# Comparing nanobody variants against FliT

The target is the bacterial flagellar protein FliT.

Target sequence: MHSTDNFTEQLKQLSDLDHIIKSELSASDINTEEITELVDKREQLLQRLLCTIDELPQLSQTEQWQQAIKETQNVVLLMQSKTTLIGQTLYKYRHGNKSVQQYKKFL

Starting nanobody, numbered sequentially along the chain: EVQLVESGGGVVQPGGSLRLSCAASGFTIQLNILYWYRQAAGIERELIANIVNDENTYYVDSVKGRFTISRDNSENTMYLQMNSLRAEDTGLYYCARISFFNLLAKFLHGGPDHWGQGTLVTVSS

Backbone model:
């Protein structure tokens, strides 16, 4: 498979994975183990895309790549908002309100 | 190698302004959350601002309206514009980052995974 064709296919895979991640983050009962697995998959795929850009730097200028960066930022923002909520919920269940201060310092 | 190098610190009178720079190397700032922290003598570092992108920034109340965080993706550099400086703004200012690749675990257990060496800001008459 030509490197440009593989890059386009990996971008499609990244987009598909992001739809699943957003769906799981929108659930009323978020499964943190499943989110961790999906984020690990996303990391591996993004690293492969970055390796391809190192080999073919002009790919970093494509609209498809710029959109992928933007989507990555959007997923991060969504995870940020949900991570605070998830952490507060888990800590309140186990230990009361002790950990709320830890999460607030990273908002 | 991931590196963050701050510059732009100095001595300034109350009400004055400074612009801090944080030059990043070894990573692209667009795939990271970037932070400014400060540390006054004898206390812990405190978060003052962060940026995910131009539309998504955060400031603590004590600097809101006076400080502006920004970045230049083409120069791989983050900035902190500090206006209306006060004596209590005196301290060592650090830039820091967390990679998008370590999002969930890092947000639950800690802060930034890399730090600069700091640049000193002294606000005195």
């Amino acid at each position: 498979m030509h490197s440009t064709d593989n890059f386009t296919e990996q971008l499609k895979q990244l987009s598909d994975l992001d739809h699943i991640i957003k769906s799981e983050l929108s659930a009323s009962d978020i499964n943190t183990e499943e989110i961790t697995e999906l984020v690990d998959k996303r990391e591996q795929l993004l690293q492969r895309l970055l390796c391809t850009i190192d080999e073919l730097p002009q790919l970093s200028q494509t609209e498809q790549w710029q959109q992928a960066i933007k989507e990555t930022q959007n997923v991060v923002l969504l995870m940020q908002s949900k991570t605070t909520l998830i952490g507060q919920t888990l800590y309140k269940y186990r230990h009361g309100n002790k950990s709320v201060q830890q999460y607030k310092k990273f908002l | 190698e991931v590196q963050l190098v701050e510059s732009g610190g100095g001595v300034v009178q109350p009400g004055g302004s400074l612009r801090l720079s944080c030059a990043a190397s070894g990573f692209t700032i667009q795939l990271n959350i970037l932070y400014w922290y400060r540390q006054a003598a004898g206390i812990e570092r405190e978060l003052i601002a962060n940026i995910v992108n131009d539309e998504n920034t955060y400031y603590v109340d004590s600097v809101k309206g006076r400080f502006t965080i920004s970045r230049d993706n083409s120069e791989n550099t983050m900035y902190l514009q500090m206006n209306s400086l006060r004596a209590e703004d005196t301290g060592l200012y650090y830039c820091a980052r967390i990679s998008f690749f370590n999002l969930l675990a890092k947000f639950l257990h800690g802060g930034p995974d890399h730090w600069g060496q700091g640049t000193l800001v002294t606000v005195s008459s």

Every structure and binding effect here is a computed prediction, not a measurement.

## Variant 1: Q30Y and G110L

What consequence do Q30Y and G110L have for binding?

Result: Predicted binding becomes weaker, so the starting design remains the incumbent, the best so far. Gln30 in the binder's CDR1 loop rests against FliT's Ile69 and makes a backbone hydrogen bond with its Gln73, while CDR3's Gly110 grazes target Phe106. Larger side chains may crowd either spot, but the variant has no reliable placement to confirm this.

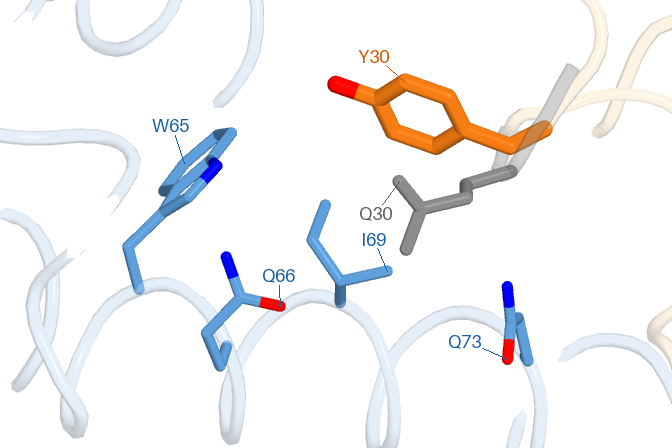
Q30Y near FliT's Ile69 and Gln73, with the old side chain gray, the new one orange and target residues blue. Here and below, any dashes link polar atoms that lie close in one sampled model; the description keeps to bonds found in a majority of the models.

## Variant 2: N53L and L103F

Do N53L and L103F leave FliT bound more firmly than the incumbent does?

Result: No, less firmly in the prediction, and both are dropped. CDR2's Asn53 hydrogen-bonds to target Gln73, which a leucine side chain cannot do. CDR3's Leu103 sits against target Val76 and Met79, where a ring might fit poorly. The new arrangement is uncertain.

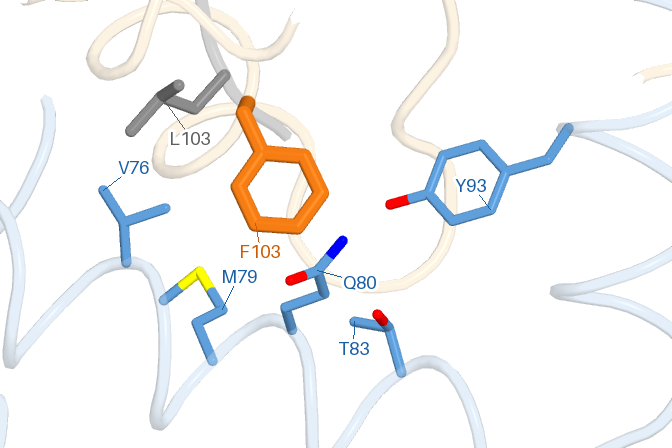
L103F beside FliT's Val76 and Met79.

## Variant 3: F107Q and L108S

What's the binding outcome of F107Q and L108S?

Result: A predicted reduction, so the incumbent stays. In CDR3, Phe107 leans on target Thr83, while Leu108 has no steady partner. Making both polar plausibly removes useful hydrophobic surface, though the variant cannot be placed with confidence.

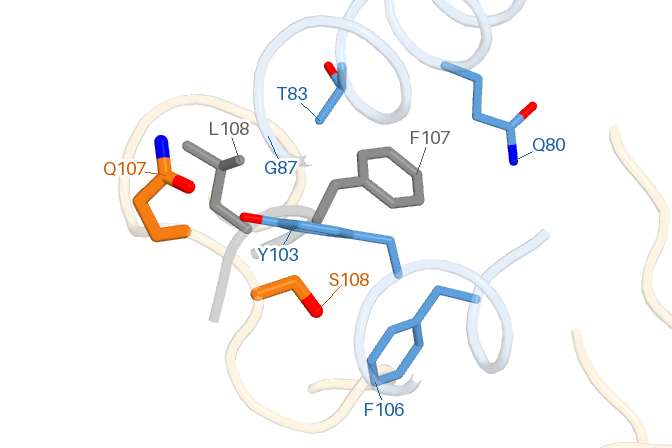
F107Q and L108S laid onto the earlier pose, near FliT's Gln80, Thr83 and Phe106.

## Variant 4: V52A and F107M

How do V52A and F107M affect binding?

Result: Modelled binding becomes much weaker, and neither is kept. Alanine shortens CDR2's Val52, which touches target Gln73 and Leu77, and flexible methionine replaces the ring against target Thr83. Both swaps may loosen packing, but no dependable pose emerges.

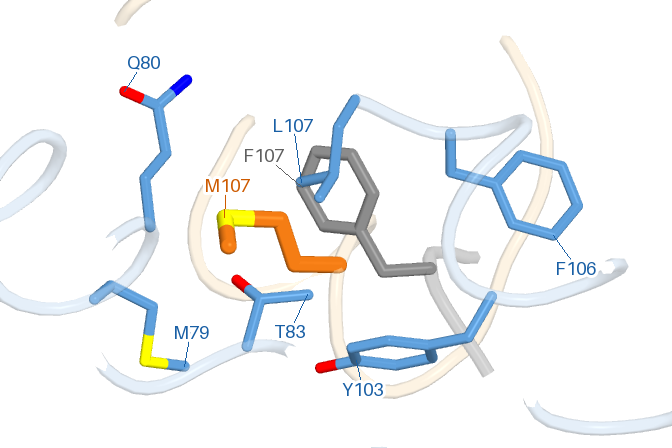
F107M near FliT's Met79, Gln80 and Thr83.

## Variant 5: F100E and G111I

Is FliT held more firmly with F100E and G111I?

Result: No, far less firmly as computed, and the incumbent stands. CDR3's Phe100 covers target Thr72, Gln73 and Val76, and its Gly111 brushes target Phe106. Burying a charge in place of the ring is probably costly, although the uncertain pose and second swap leave the cause open.

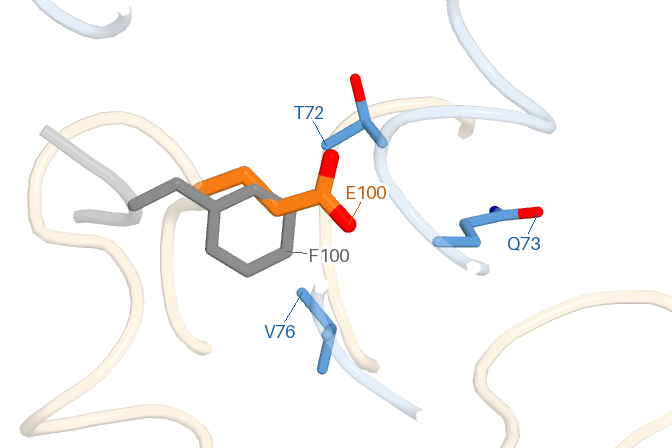
F100E beside FliT's Thr72, Gln73 and Val76.

## Variant 6: N56W and F107Q

What comes of pairing N56W with F107Q?

Result: A large predicted reduction, so both are discarded. CDR2's Asn56 lies against target Leu77, and the binder again loses its Phe107 ring. No trustworthy pose results, but the steeper fall than in variant 3 suggests that bulky tryptophan adds a penalty.

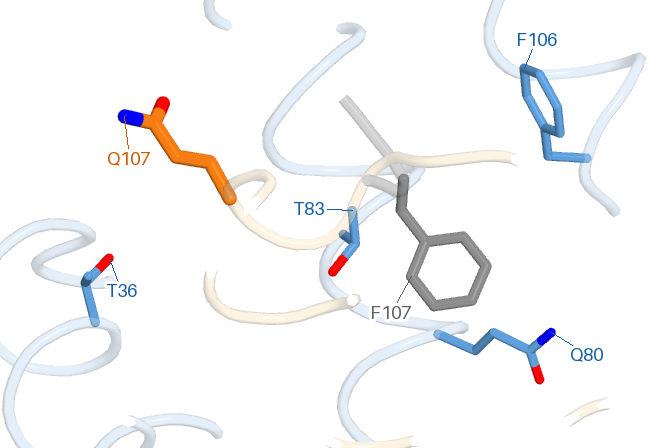
F107Q laid onto the earlier pose, near FliT's Gln80 and Thr83.

## Variant 7: V52F and L104D

What do V52F and L104D do to binding?

Result: Binding is predicted to become much weaker, and the incumbent stays. Phenylalanine may be too large where binder Val52 meets target Gln73 and Leu77. CDR3's Leu104 only skims target Thr36, but aspartate would bring negative charge toward a helix bearing FliT's Asp40. Without a reliable pose, both explanations are tentative.

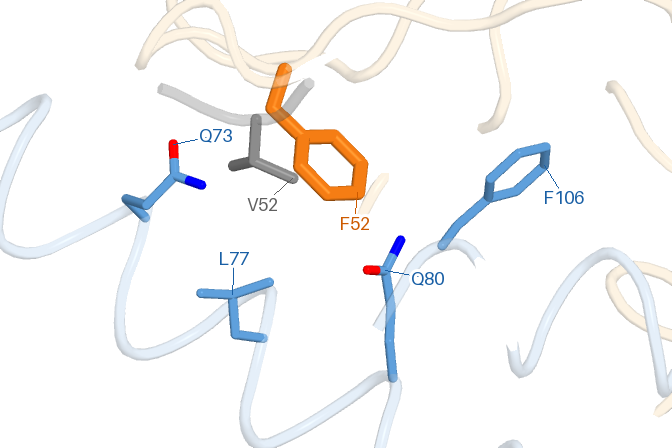
V52F near FliT's Gln73, Leu77 and Gln80.

## Variant 8: F100S and G111L

Do F100S and G111L give a firmer hold than the incumbent's?

Result: No, the predicted hold is looser, and neither carries forward. Serine is too small to replace binder Phe100 across target Thr72, Gln73 and Val76, while leucine in place of Gly111 may restrict CDR3. Where this variant sits is unclear.

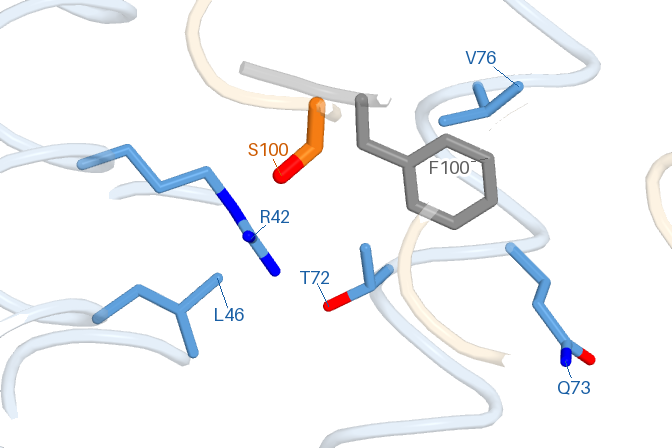
F100S with FliT's Thr72, Gln73 and Val76.

## Variant 9: N53Y and L104F

What's the outcome for binding with N53Y and L104F?

Result: A computed reduction, leaving the incumbent in place. Rings replace binder Asn53, the hydrogen-bond partner of target Gln73, and binder Leu104, lightly touching target Thr36. A lost bond or added bulk could be responsible, but the modelled placement is too doubtful to tell.

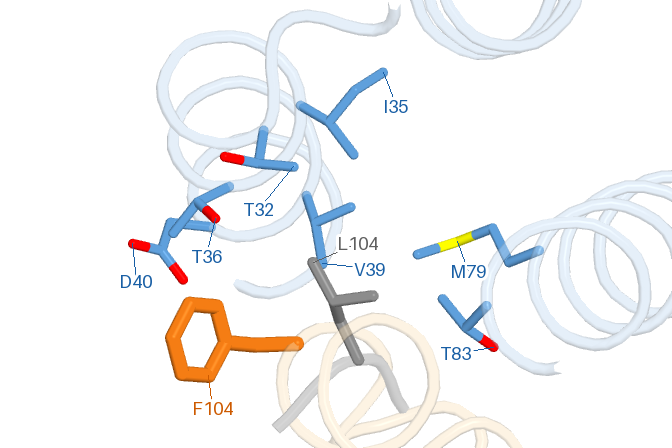
L104F near FliT's Thr36, Val39 and Met79.

## Variant 10: A105R and G111T

What consequence do A105R and G111T have for binding?

Result: Predicted binding becomes much stronger, and this variant becomes the incumbent. In CDR3, Ala105 has no steady partner, whereas Arg105 lies against target Thr36 and Asp40 and forms a salt bridge with the latter. Thr111 gives up glycine's faint touch on target Phe106.

The nanobody also shifts. Its Phe101 gains target Val39, and its Leu104 gains Val39 and Val75. Binder Ile33, Leu103 and Phe107 lose their packing on target Gln80, Met79 and Thr83, respectively. The charge pair plausibly anchors this new position, though neither swap is tested alone.

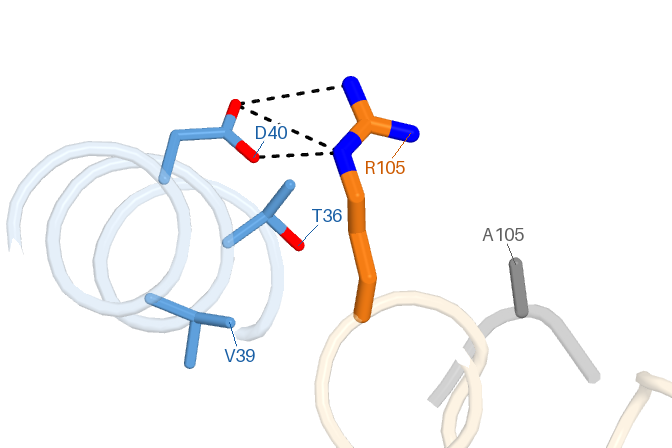
A105R with FliT's Thr36, Val39 and Asp40, the old binder laid onto the new pose.

## Variant 11: N50Y and F107L

Do N50Y and F107L leave FliT bound more firmly than the new incumbent does?

Result: No, less firmly by prediction, so both are dropped. CDR2's Asn50 has no stable contact, and tyrosine only grazes target Gln80. Binder Leu107 keeps phenylalanine's current target partners, Thr32, Ile35 and Met79, while the pose shifts and binder Leu108 gains target Ile86. These contacts do not explain the loss.

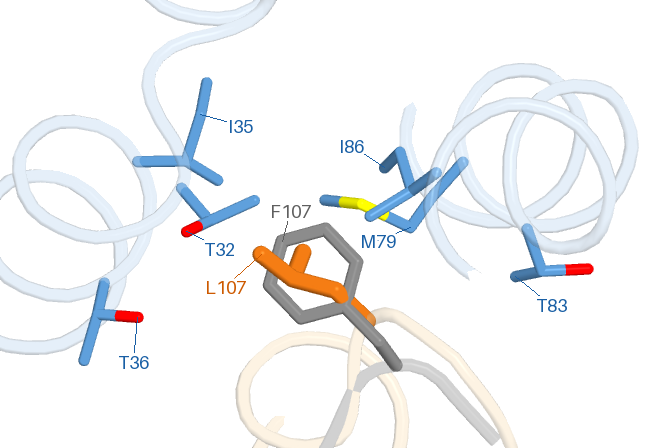
F107L beside FliT's Thr32, Ile35 and Met79.

## Variant 12: V52P and F107L

What's the binding outcome of V52P with F107L?

Result: A large predicted reduction, with no credible pose, and the incumbent stays. Binder Val52 rests on target Leu77. Since F107L also appears in the milder variant 11, proline is the likelier source of the extra loss, perhaps by distorting the CDR2 backbone.

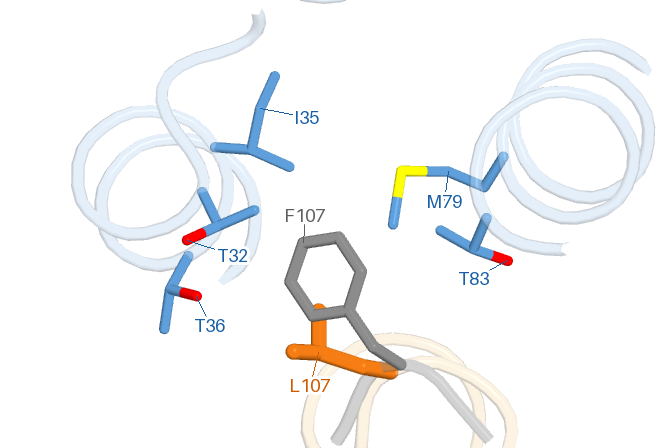
F107L near FliT's Ile35, Thr36 and Met79.

## Variant 13: L31R and N56P

How does binding respond to L31R and N56P?

Result: It becomes much weaker in the model, and neither is kept. CDR1's Leu31 nestles against target Leu46 and Thr72, a largely nonpolar spot that probably suits arginine poorly. Proline may also disturb binder position 56 beside target Leu77. The new contacts cannot be read reliably.

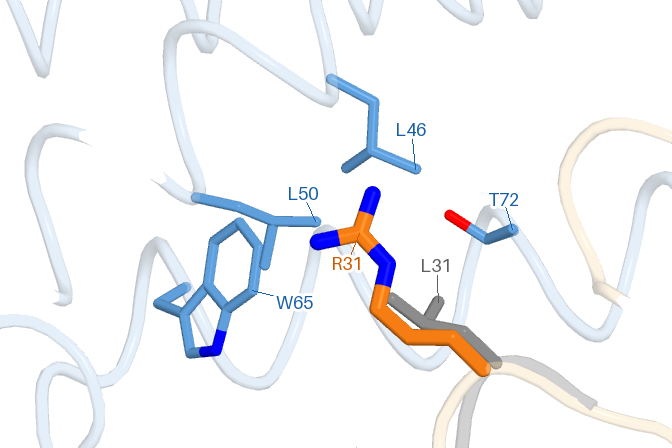
L31R laid onto the earlier pose, among FliT's Leu46, Leu50, Trp65 and Thr72.

## Variant 14: L31R and N50S

Is FliT bound more firmly when L31R comes with N50S?

Result: No, far less firmly as predicted, and the incumbent holds. The pose is again unresolved. Binder Asn50 has no steady target contact to lose, so suspicion falls on the repeated replacement of hydrophobic Leu31 with a charge.

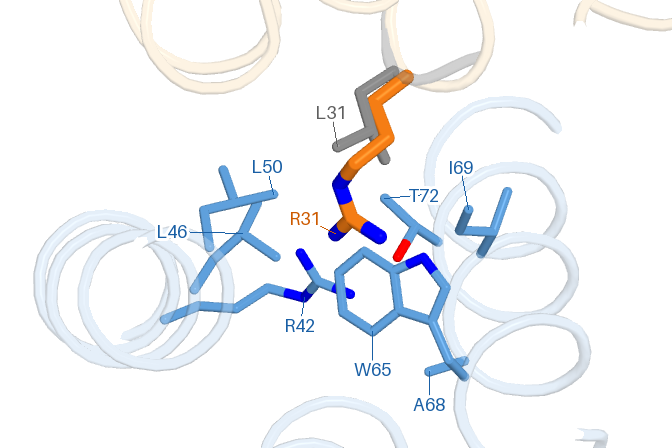
L31R laid onto the earlier pose, near FliT's Arg42, Leu46 and Thr72.

## Variant 15: Y58K and H109R

What outcome do Y58K and H109R give?

Result: A predicted improvement, and both join the incumbent. CDR2 position 58 has no lasting target contact before or after. In CDR3, His109 just brushes target Phe106, whereas Arg109 lies against target Leu90 and Tyr103. Arginine's longer reach may explain the gain, though Lys58 could contribute indirectly.

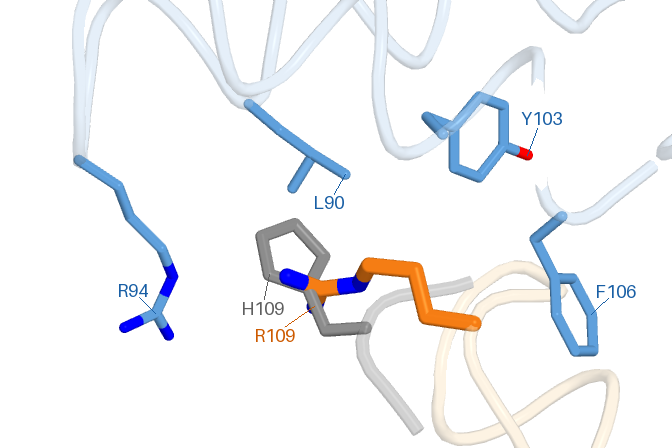
H109R with FliT's Leu90, Tyr103 and Phe106.

## Variant 16: R105D and R109S

What consequence do R105D and R109S have for binding?

Result: Computed binding becomes much weaker, so both arginines stay. Binder Asp105 loses target Thr36, Val39 and the salt bridge to Asp40, which it probably repels. Binder Ser109 loses target Leu90 and Tyr103. As the pose shifts, binder Leu31, Ile33 and Val52 gain packing, but Phe101 leaves target Val39 and Leu104 leaves target Val75 and Val76.

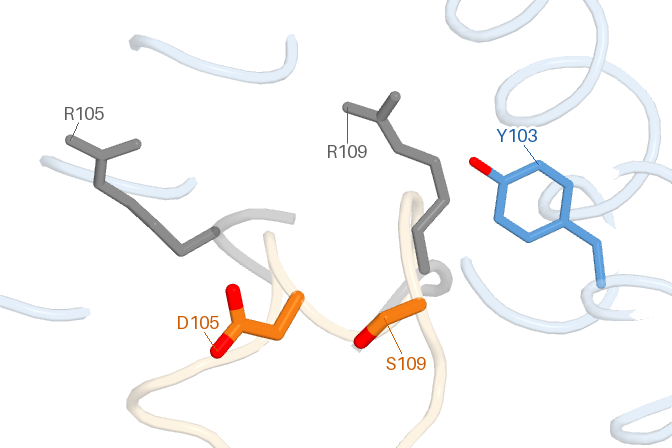
R105D and R109S with FliT's Tyr103, the old binder laid onto the new pose.

## Variant 17: V52I and L103V

Do V52I and L103V hold FliT more firmly than the incumbent does?

Result: Yes, more firmly in the prediction, making this the incumbent. Binder Ile52 meets target Leu77 as valine does, and binder Val103, like leucine, only skims target Val76 and Met79. A subtly better hydrophobic fit is possible, but the unchanged contacts do not account for the gain.

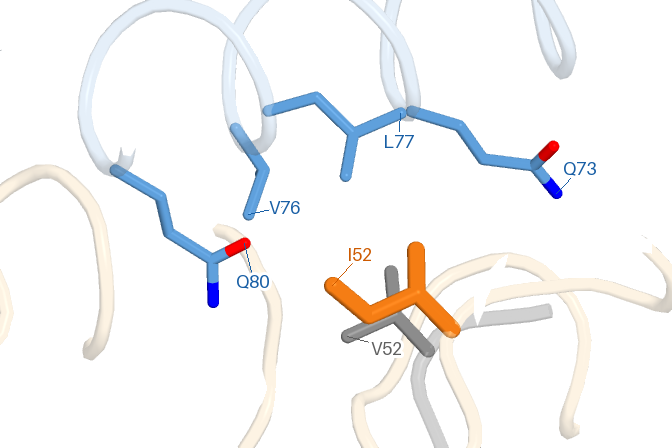
V52I near FliT's Gln73, Val76 and Leu77.

## Variant 18: F100L and F107T

What's the binding outcome of F100L and F107T?

Result: A large predicted reduction, and both are rejected. Binder Leu100 retains target Thr72, Gln73 and Val76. Binder Phe107 by now spans target Thr32, Ile35, Met79, Ile86 and Leu90, of which threonine keeps only Leu90. Binder Phe101 also trades target Val39 for Leu46, and Arg105 loses its packing on target Thr36 and Val39. Uncovering the broad patch under position 107 is the likeliest cause, though it is not isolated.

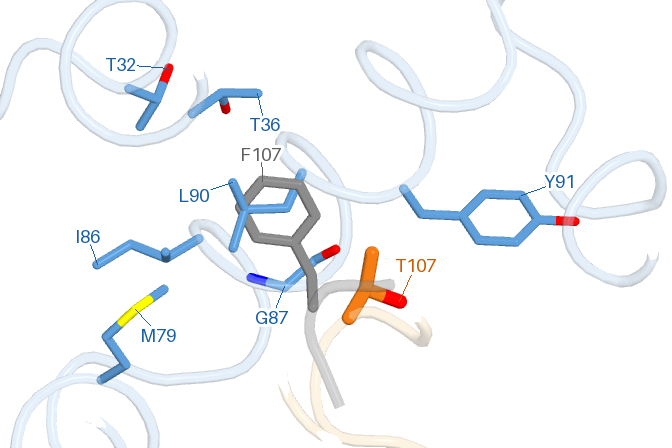
F107T near FliT's Thr32, Met79, Ile86 and Leu90.

## What FliT wants from a binder

Variant 17 is the best overall, with far stronger predicted binding than the start and a confidently modelled interface. It carries V52I, Y58K, L103V, A105R, H109R and G111T.

Final sequence: EVQLVESGGGVVQPGGSLRLSCAASGFTIQLNILYWYRQAAGIERELIANIINDENTKYVDSVKGRFTISRDNSENTMYLQMNSLRAEDTGLYYCARISFFNVLRKFLRGTPDHWGQGTLVTVSS

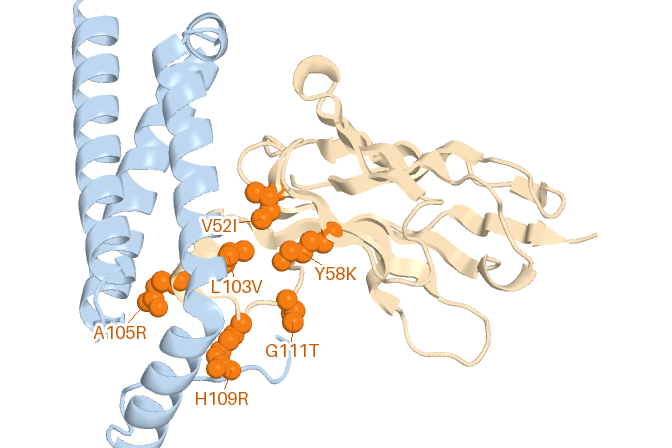
The final complex, with FliT pale blue, the nanobody pale orange and side chains that differ from the start as orange spheres.

The predictions favor a CDR3 that lays large hydrophobic side chains across FliT's helices. Binder Phe100 covers target Thr72, Gln73 and Val76, Phe101 meets Val39 and Glu43, and Leu104 lies among Val39, Val75, Val76 and Met79. Binder Phe107 spans the patch around target Ile35, Met79 and Ile86, with Leu108 alongside. They also favor arginine at binder position 105, pairing with target Asp40, and at 109, reaching target Leu90.

In the other loops, the favored binder residues are hydrophobic Leu31 against target Leu46, branched Ile52 and compact Asn56 against target Leu77, and Gln30 and Asn53 making hydrogen bonds with target Gln73.

Because the swaps come in pairs, individual preferences remain inferences. On the binder, the predictions argue against charge at 31, acidic residues at 100, 104 or 105, replacing the rings at 100 and 107, proline at 52 or 56, a tiny or aromatic residue at 52, and bulky replacements for Asn53 or Asn56.